# Reading the interface of a YbeY minibinder

How can a small protein cover an oily patch while also satisfying the charges around it? This site on endoribonuclease YbeY from a Chlamydiia bacterium combines aromatic residues with acidic ones, and acids are costly to take out of water without a polar partner. All structures and binding outcomes here are inferred by computation, not observed in experiments.

Target sequence: MQVIVENDQHDLPIGVGSVEPLVRLVLEMEACRRDEVGIHFVTVEAISALHQEYFDDPTPTDCISFPADSPAPYRPLGDVFVCPQIALDYAREHQTDPYEEVTLYVVHGLLHLLGYGDQTEEEQTVMRQKEAEAMELLKKKKSLLQS

Starting binder, 80 residues: SLRRAMVEIRVAIAAAIQQARQRARERGEPPPPPVGWSPDPEALEETVRILAALVSPKPRDKLLEAYAEYQRALEEARRQ

The predicted pose of the binder on its target:
Amino acid sequence: MQVIVENDQHDLPIGVGSVEPLVRLVLEMEACRRDEVGIHFVTVEAISALHQEYFDDPTPTDCISFPADSPAPYRPLGDVFVCPQIALDYAREHQTDPYEEVTLYVVHGLLHLLGYGDQTEEEQTVMRQKEAEAMELLKKKKSLLQS
Amino acid sequence: SLRRAMVEIRVAIAAAIQQARQRARERGEPPPPPVGWSPDPEALEETVRILAALVSPKPRDKLLEAYAEYQRALEEARRQ
């Protein structure tokens, strides 16, 4: 599994070296056997543009996932776009840790790539359970995103 | 850059697959064949060809533009 990281924003400092261990732990938890995943940290403007272009909705969002559906032999998992500014705004409003929040956005995006949905109430319950499991693992392994 | 162009074509392919599936459901047609991003040039070209035939004009144009940009970026990277 190759983890490709792009950081195109400066609103929340992201130590890009903290991303790959996080991603590997989540994917191992789910027994993922794909060849590549992309994690992209972008500005509010960039994620709003993506949201408008592909979902006809210009409102900012915390993350957007684009799953890959590729036949062998090369099988990327897909790409997750995350907006750290939204995590920062949320953390300031709720007096919480923005690095925990942006970690949750990456986890949420990865779980979407792995096929977990959140449209039905049952799907949402499963998603929240998987998020909690992943966040507990990451905290135990001291593998939250950091500066 | 080649990496940015690669991400753009992967995104366009993912969106085209989603649109092709939606369109097939609305028309009572079978789902599209299993195609996707590939670093192999022939497999990628086949994916783009198949999806371009299955989607509406707007997602088709986005897909073809992203593919052309990727090919240009790949050619530029080869010259360096």
């Amino acid at each position: 599994m190759q983890v490709i990281v792009e950081n195109d924003q400066h609103d929340l400092p992201i130590g890009v070296g903290s991303v790959e261990p996080l991603v590997r732990l989540v994917l191992e938890m789910e027994a993922c056997r794909r060849d590549e995943v992309g994690i992209h940290f972008v500005t509010v403007e960039a994620i709003s543009a993506l949201h408008q272009e592909y979902f006809d909705d210009p409102t900012p969002t915390d993350c957007i996932s684009f799953p890959a559906d590729s036949p062998a032999p090369y099988r990327p998992l897909g790409d997750v776009f995350v907006c750290p500014q939204i995590a920062l705004d949320y953390a300031r409003e709720h007096q919480t840790d923005p690095y925990e929040e942006v970690t949750l956005y990456v986890v949420h995006g990865l779980l979407h790539l792995l096929g977990y949905g959140d449209q039905t109430e049952e799907e949402q319950t499963v998603m929240r359970q998987k998020e909690a499991e992943a966040m507990e693992l990451l905290k135990k392994k001291k593998s939250l995103l950091q500066s | 850059s080649l990496r940015r162009a690669m991400v753009e074509i992967r995104v366009a392919i993912a969106a085209a697959i989603q649109q092709a599936r939606q369109r097939a459901r609305e028309r009572g047609e079978p789902p599209p064949p299993p195609v996707g991003w590939s670093p192999d040039p022939e497999a990628l070209e086949e994916t783009v060809r198949i999806l371009a035939a299955l989607v509406s004009p707007k997602p088709r144009d986005k897909l073809l533009e992203a593919y052309a940009e990727y090919q240009r970026a790949l050619e530029e990277a080869r010259r360096q």

Every mutation is in the binder. Each design is built from the current lead and compared with it, beginning with the starting sequence.

## Design 1: V35D+P39F

Problem: I'm tempted to drop V35D+P39F. Would that mean missing a better binder?

Solution: No, predicted binding is about the same, so the current lead stays. In the binder's loop, P39 rests against target Y74, while the larger F39 also reaches target A68, S70 and P76. Position 35 only grazes the target as either residue. Binder R3 and V7 lose nonpolar contacts, which may offset the gains.

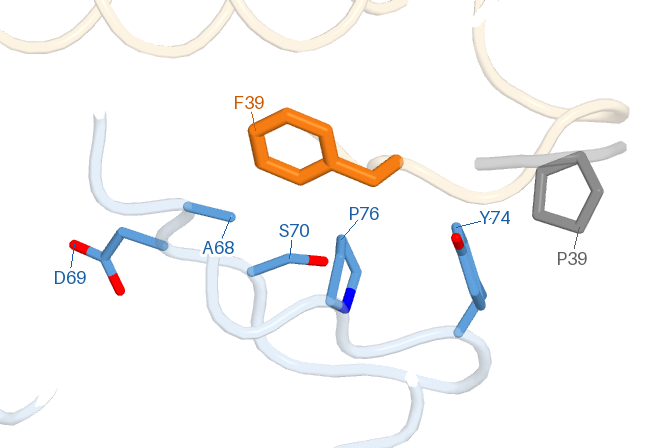
P39F near target A68, S70, Y74 and P76, with the old binder overlaid on the new pose; close-ups show old side chains gray, new ones orange and target residues blue. Throughout, dashed lines are the polar contacts of just the one model drawn; the text goes by what most predictions agree on, which may be fewer bonds.

## Design 2: G36I

Problem: Would you expect G36I to help this binder engage the target?

Solution: No, it should hinder engagement, and it is dropped. Loop residue G36 forms a backbone-to-backbone hydrogen bond with target D69. Isoleucine loses that bond and leans on target P71 instead. A branched side chain may restrict a backbone that needs glycine's freedom.

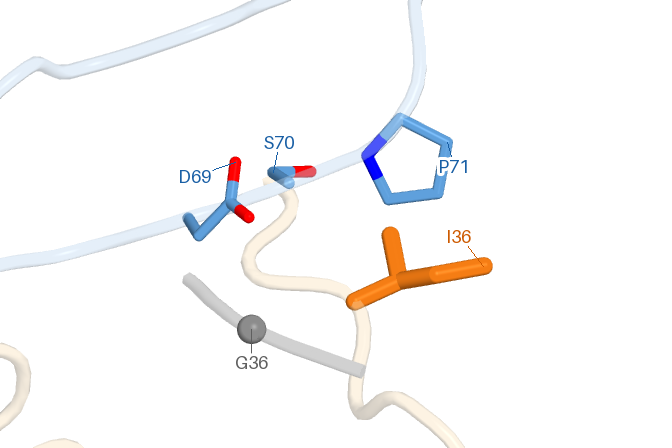
G36I beside target D69, S70 and P71.

## Design 3: W37Q

Problem: Relative to the current lead, would W37Q raise or lower binding?

Solution: Lower it, the prediction says, so W37 stays. This loop tryptophan lies against target P76 and has a backbone hydrogen bond with target S70. Glutamine trades these for contact with target A68 and a hydrogen bond to the D69 backbone, probably a poor substitute for a broad ring against proline.

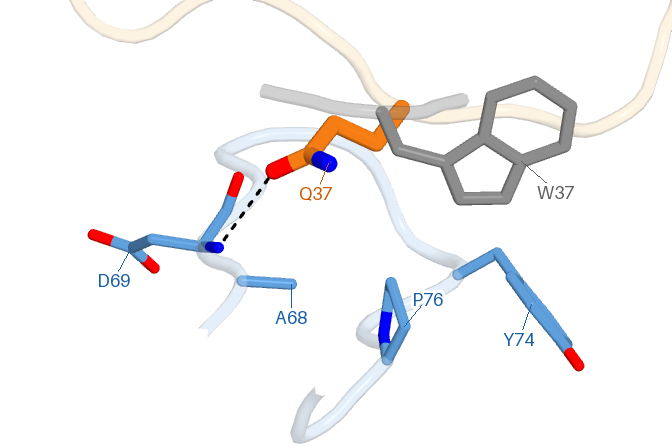
W37Q among target A68, D69, Y74 and P76.

## Design 4: A14S

Problem: Is A14S tolerated without loss of affinity?

Solution: Yes, and predicted affinity even improves, making this the current lead. In helix 1, serine keeps alanine's contact with target F66 and adds a hydrogen bond to the target P67 backbone. A small hydroxyl seems well suited to this edge of the aromatic patch. Binder G36 loses its bond to target D69, so that bond appears dispensable.

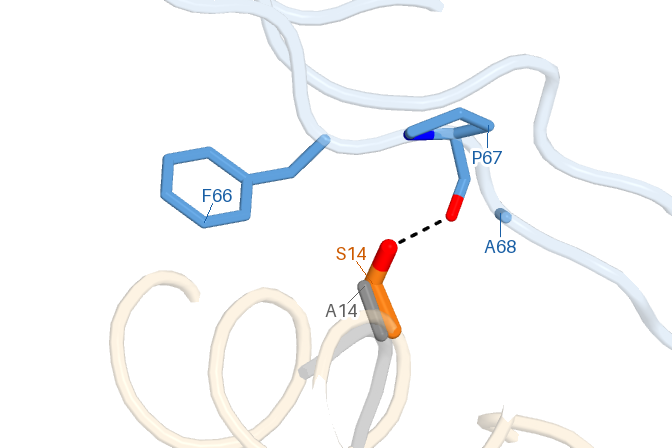
A14S beside target F66, P67 and A68.

## Design 5: R10L

Problem: Does R10L weaken binding?

Solution: Yes, in the model it does, so R10 stays. From helix 1, the arginine forms salt bridges with target E36 and D79. Leucine only brushes these acids and cannot balance their charge, the likely cost. Binder R3 switches from target E6 to E36, without rescuing the design.

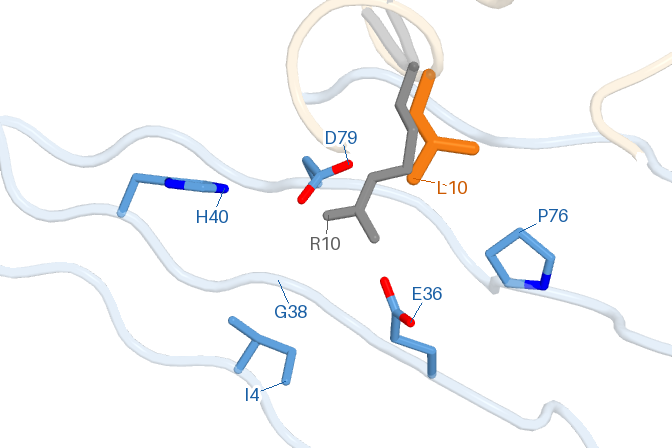
R10L near target E36, P76 and D79.

## Design 6: A66L

Problem: I'm tempted to drop A66L. Would I miss a better binder?

Solution: Yes, keep it; it is predicted to bind better and becomes the current lead. Binder A66, in helix 3, has no lasting target contact, and leucine just skims target Y54. So little contact hardly explains the gain, though leucine might steady the binder's own helices.

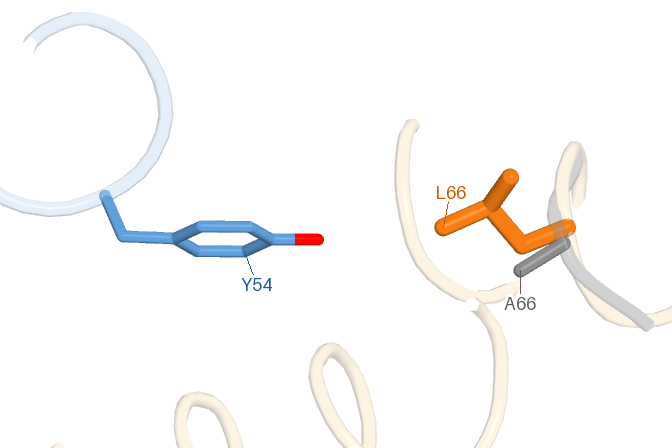
A66L near target Y54.

## Design 7: V11L+G36Y

Problem: Would you expect V11L+G36Y to help engagement?

Solution: No, it should hinder engagement severely, and the pair is discarded. In helix 1, V11 nestles among target Y54, F66 and F81; leucine also meets target D79. In the loop, tyrosine presses against target D69, S70 and P71, which glycine only skirts. Binder R3, V7 and P39 lose contacts, suggesting crowding, but either mutation could be responsible.

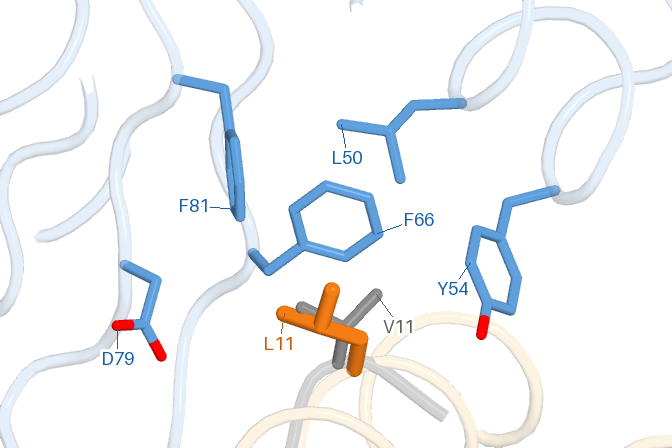
V11L among target Y54, F66, D79 and F81.

## Design 8: P39I

Problem: Would P39I be expected to raise or lower binding?

Solution: Neither; predicted binding is essentially unchanged, and the current lead stands. Isoleucine gives up the loop proline's contact with target Y74, while binder R10 gains one with target P76. The proline contact therefore seems to matter little.

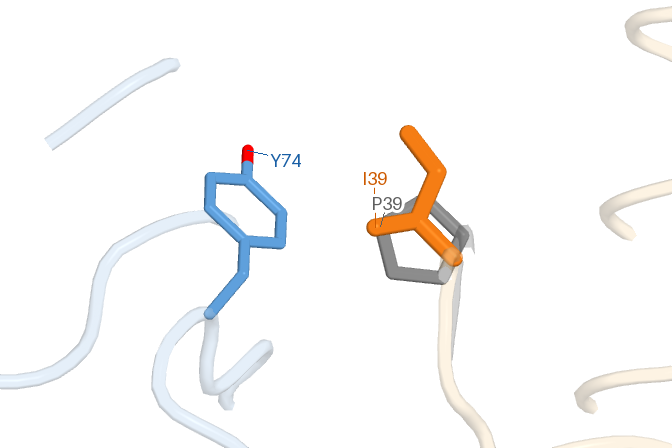
P39I near target Y74.

## Design 9: Q22E+P34K

Problem: Is Q22E+P34K tolerated without loss of affinity?

Solution: Yes, computed affinity rises, and both mutations join the current lead. Loop residue P34 scarcely reaches target P71, whereas lysine lies along target D69 and P71 and forms a salt bridge with D69. That attraction may outweigh repulsion from nearby target R75. Position 22, in helix 1, has no stable target contact either way, but this design cannot separate the mutations.

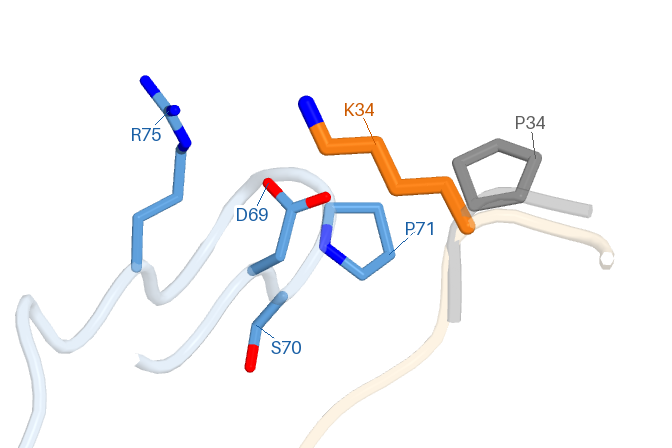
P34K near target D69, P71 and R75.

## Design 10: A12D+G36Q

Problem: Does A12D+G36Q weaken binding?

Solution: Yes, predicted binding falls sharply, so neither is kept. In helix 1, A12 has only glancing contact with target Y54; aspartate sits against it and forms a hydrogen bond. Loop Q36 settles against target P71. These added contacts do not explain the loss, though partly burying a charge or stiffening the loop might.

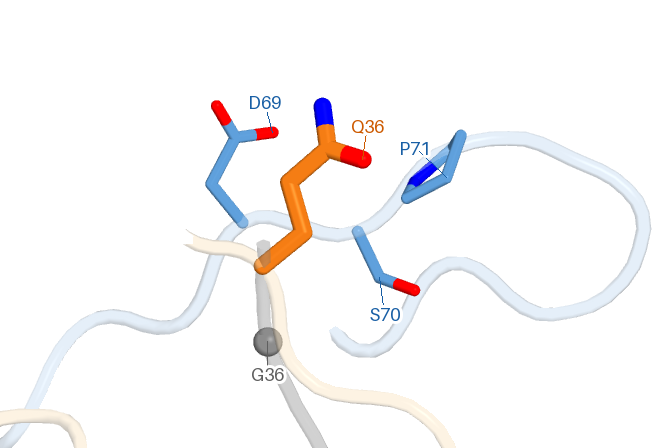
G36Q beside target D69, S70 and P71.

## Design 11: S14A+K34P

Problem: I'm tempted to skip S14A+K34P. Would I overlook a better binder?

Solution: No, drop it; modelled binding declines. Restoring these starting residues removes the hydrogen bond from helix 1 to the target P67 backbone and the loop's salt bridge to target D69. Alanine still meets target F66, so the polar contacts are the likely loss, in unknown shares.

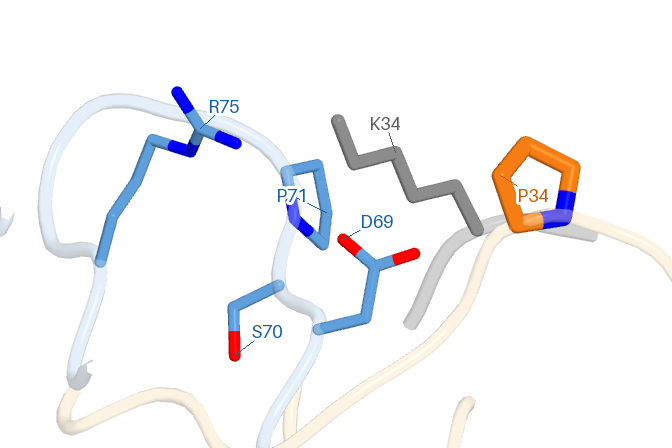
K34P near target D69, P71 and R75.

## Design 12: R21E+K34P

Problem: Would you expect R21E+K34P to help the binder engage?

Solution: No, predicted engagement suffers, and the current lead remains. R21 in helix 1 and K34 in the loop both form salt bridges with target D69. Glutamate holds no contact and proline only grazes target P71, so that acid loses its positive partners, a plausible cause.

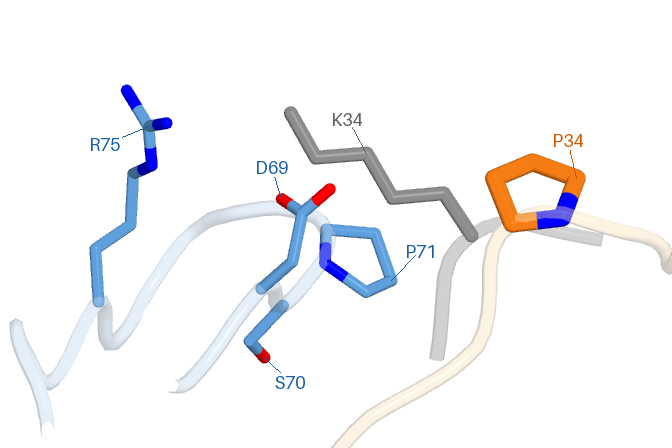
K34P beside target D69, S70, P71 and R75.

## Design 13: E8V+V11F

Problem: Relative to the current lead, would E8V+V11F raise or lower binding?

Solution: Lower it greatly, by prediction, so the pair is rejected. In helix 1, V8 meets target Y54 more fully than glutamate does. F11 keeps target Y54 and F66 but exchanges F81 for F55 and P67. The pose shifts, and binder V7, S14 and A15 lose their usual partners. The ring may be too large, although E8V could contribute.

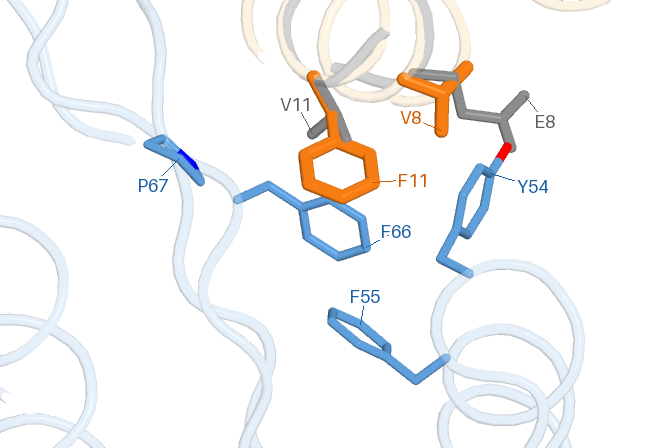
V11F and E8V near target Y54, F55, F66 and P67, with the old binder overlaid on the new pose.

## Design 14: R3Q+I9H

Problem: Is R3Q+I9H tolerated without loss of affinity?

Solution: Yes, and affinity is predicted to improve, so this becomes the current lead. Early in helix 1, glutamine replaces arginine's salt bridge to target E6 with a hydrogen bond and rests against target I4. A neutral polar partner apparently suffices there. Position 9 stays clear of the target as either residue, yet might affect the fold, so neither mutation earns sole credit.

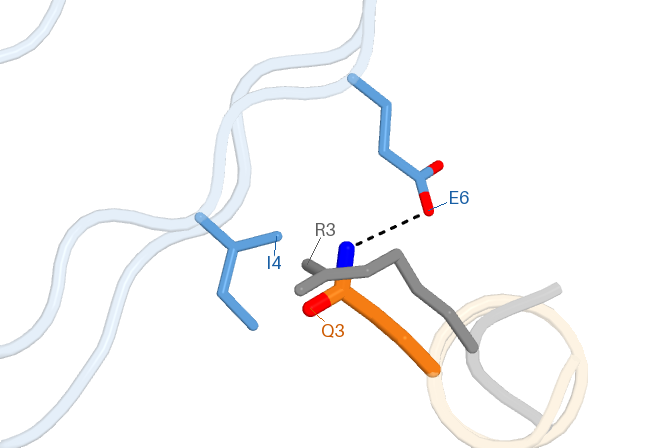
R3Q beside target I4 and E6.

## Design 15: R21E

Problem: Does R21E alone weaken binding?

Solution: Yes, according to the prediction, so R21 stays. Its salt bridge to target D69 disappears, and binder K34 fits less closely against that acid. With K34 still present, this suggests that lysine cannot make up for reversing the charge at position 21.

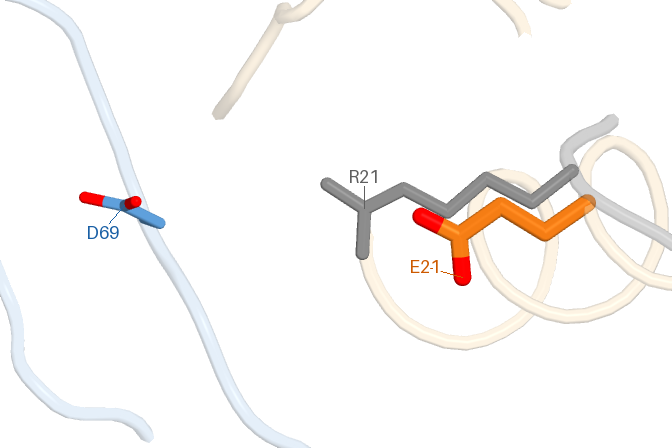
R21E near target D69.

## Design 16: R21E+P39S

Problem: I'm tempted to drop R21E+P39S. Would that cost me a better binder?

Solution: No, drop it; computed binding declines. Binder position 21 again loses its salt bridge to target D69, and serine makes only faint contact with target Y74, where the loop proline rests. R21E is unfavorable alone, so P39S need not be to blame.

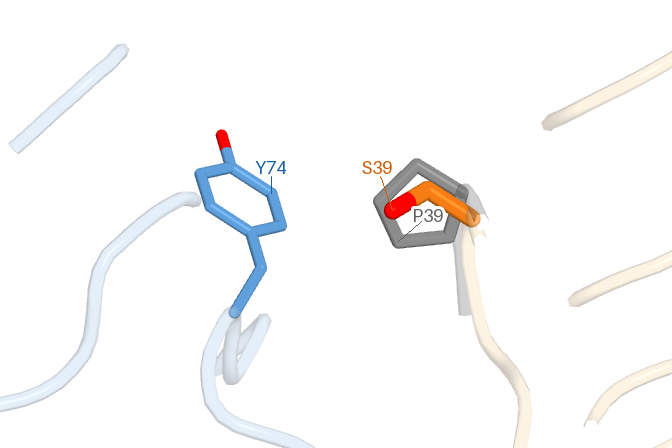
P39S near target Y74.

## Design 17: V35F+P39T

Problem: Would you expect V35F+P39T to help engagement?

Solution: No, it should hinder engagement badly, and it is set aside. Loop position 35 stays marginal as phenylalanine, just brushing target D69. T39 keeps proline's contact with target Y74, while binder W37 moves from Y74 to P76. These modest changes leave the large decline unexplained.

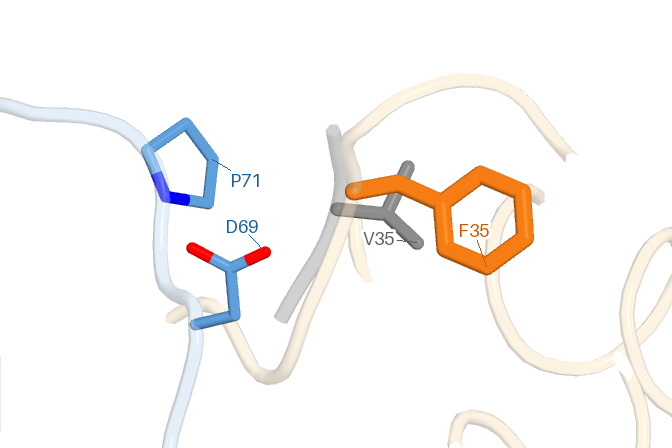
V35F near target D69 and P71.

## Design 18: V11A

Problem: Would V11A be expected to raise or lower binding?

Solution: Lower it drastically, in the model, so V11 stays. Valine fills the space among target Y54, F66 and F81. With alanine, no reliable bound arrangement emerges, so its contacts cannot be read. The smaller side chain probably leaves this hydrophobic anchor underfilled.

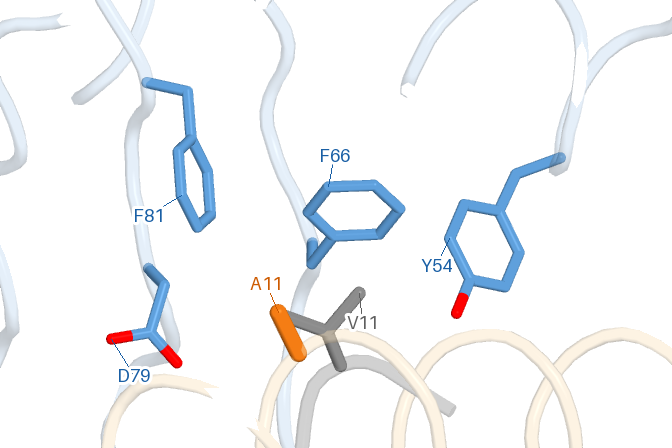
V11A with target Y54, F66, D79 and F81.

## The resulting binder

Design 14 is the best overall, carrying R3Q+I9H+A14S+Q22E+P34K+A66L. It is predicted to bind far better than the start, with a confidently modelled interface.

Final sequence: SLQRAMVEHRVAISAAIQQARERARERGEPPPPKVGWSPDPEALEETVRILAALVSPKPRDKLLELYAEYQRALEEARRQ

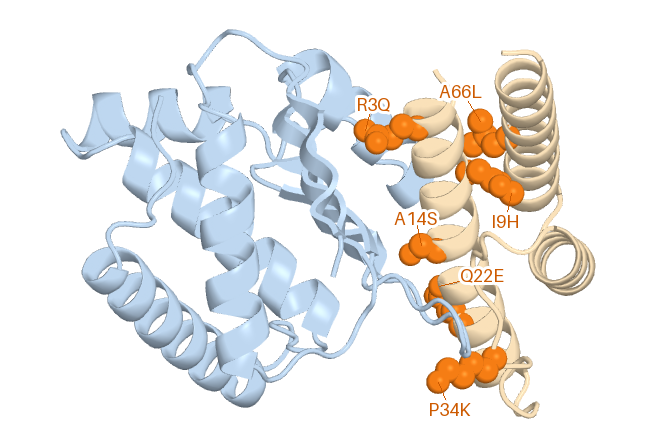
The whole final complex, with the target pale blue, the binder pale orange and side chains that differ from the start as orange spheres.

## What this target wants

The predictions favor a closely fitted helix 1, with valine at binder position 11 among target Y54, F66 and F81. Binder V7 and A15 flank it, against target H40 and Y54. At position 14, they favor a small hydroxyl that reaches the target P67 backbone.

Around this core, they favor positive partners for the acids: binder R10 for target E36 and D79, and binder R21, probably helped by K34, for target D69. Neutral Q3 can serve target E6. Binder R4 pairs with target D8 and binder K62 meets target E53, though neither is tested by mutation.

In the binder's loop, the models prefer glycine at 36 and tryptophan at 37, while 39 tolerates some change. Leucine at binder position 66 helps despite little contact.

Avoid shrinking V11, removing the charge of R10 or reversing that of R21. Be wary of extra bulk at 11 or 36, since every design that adds it has weaker predicted binding, even when it gains contacts.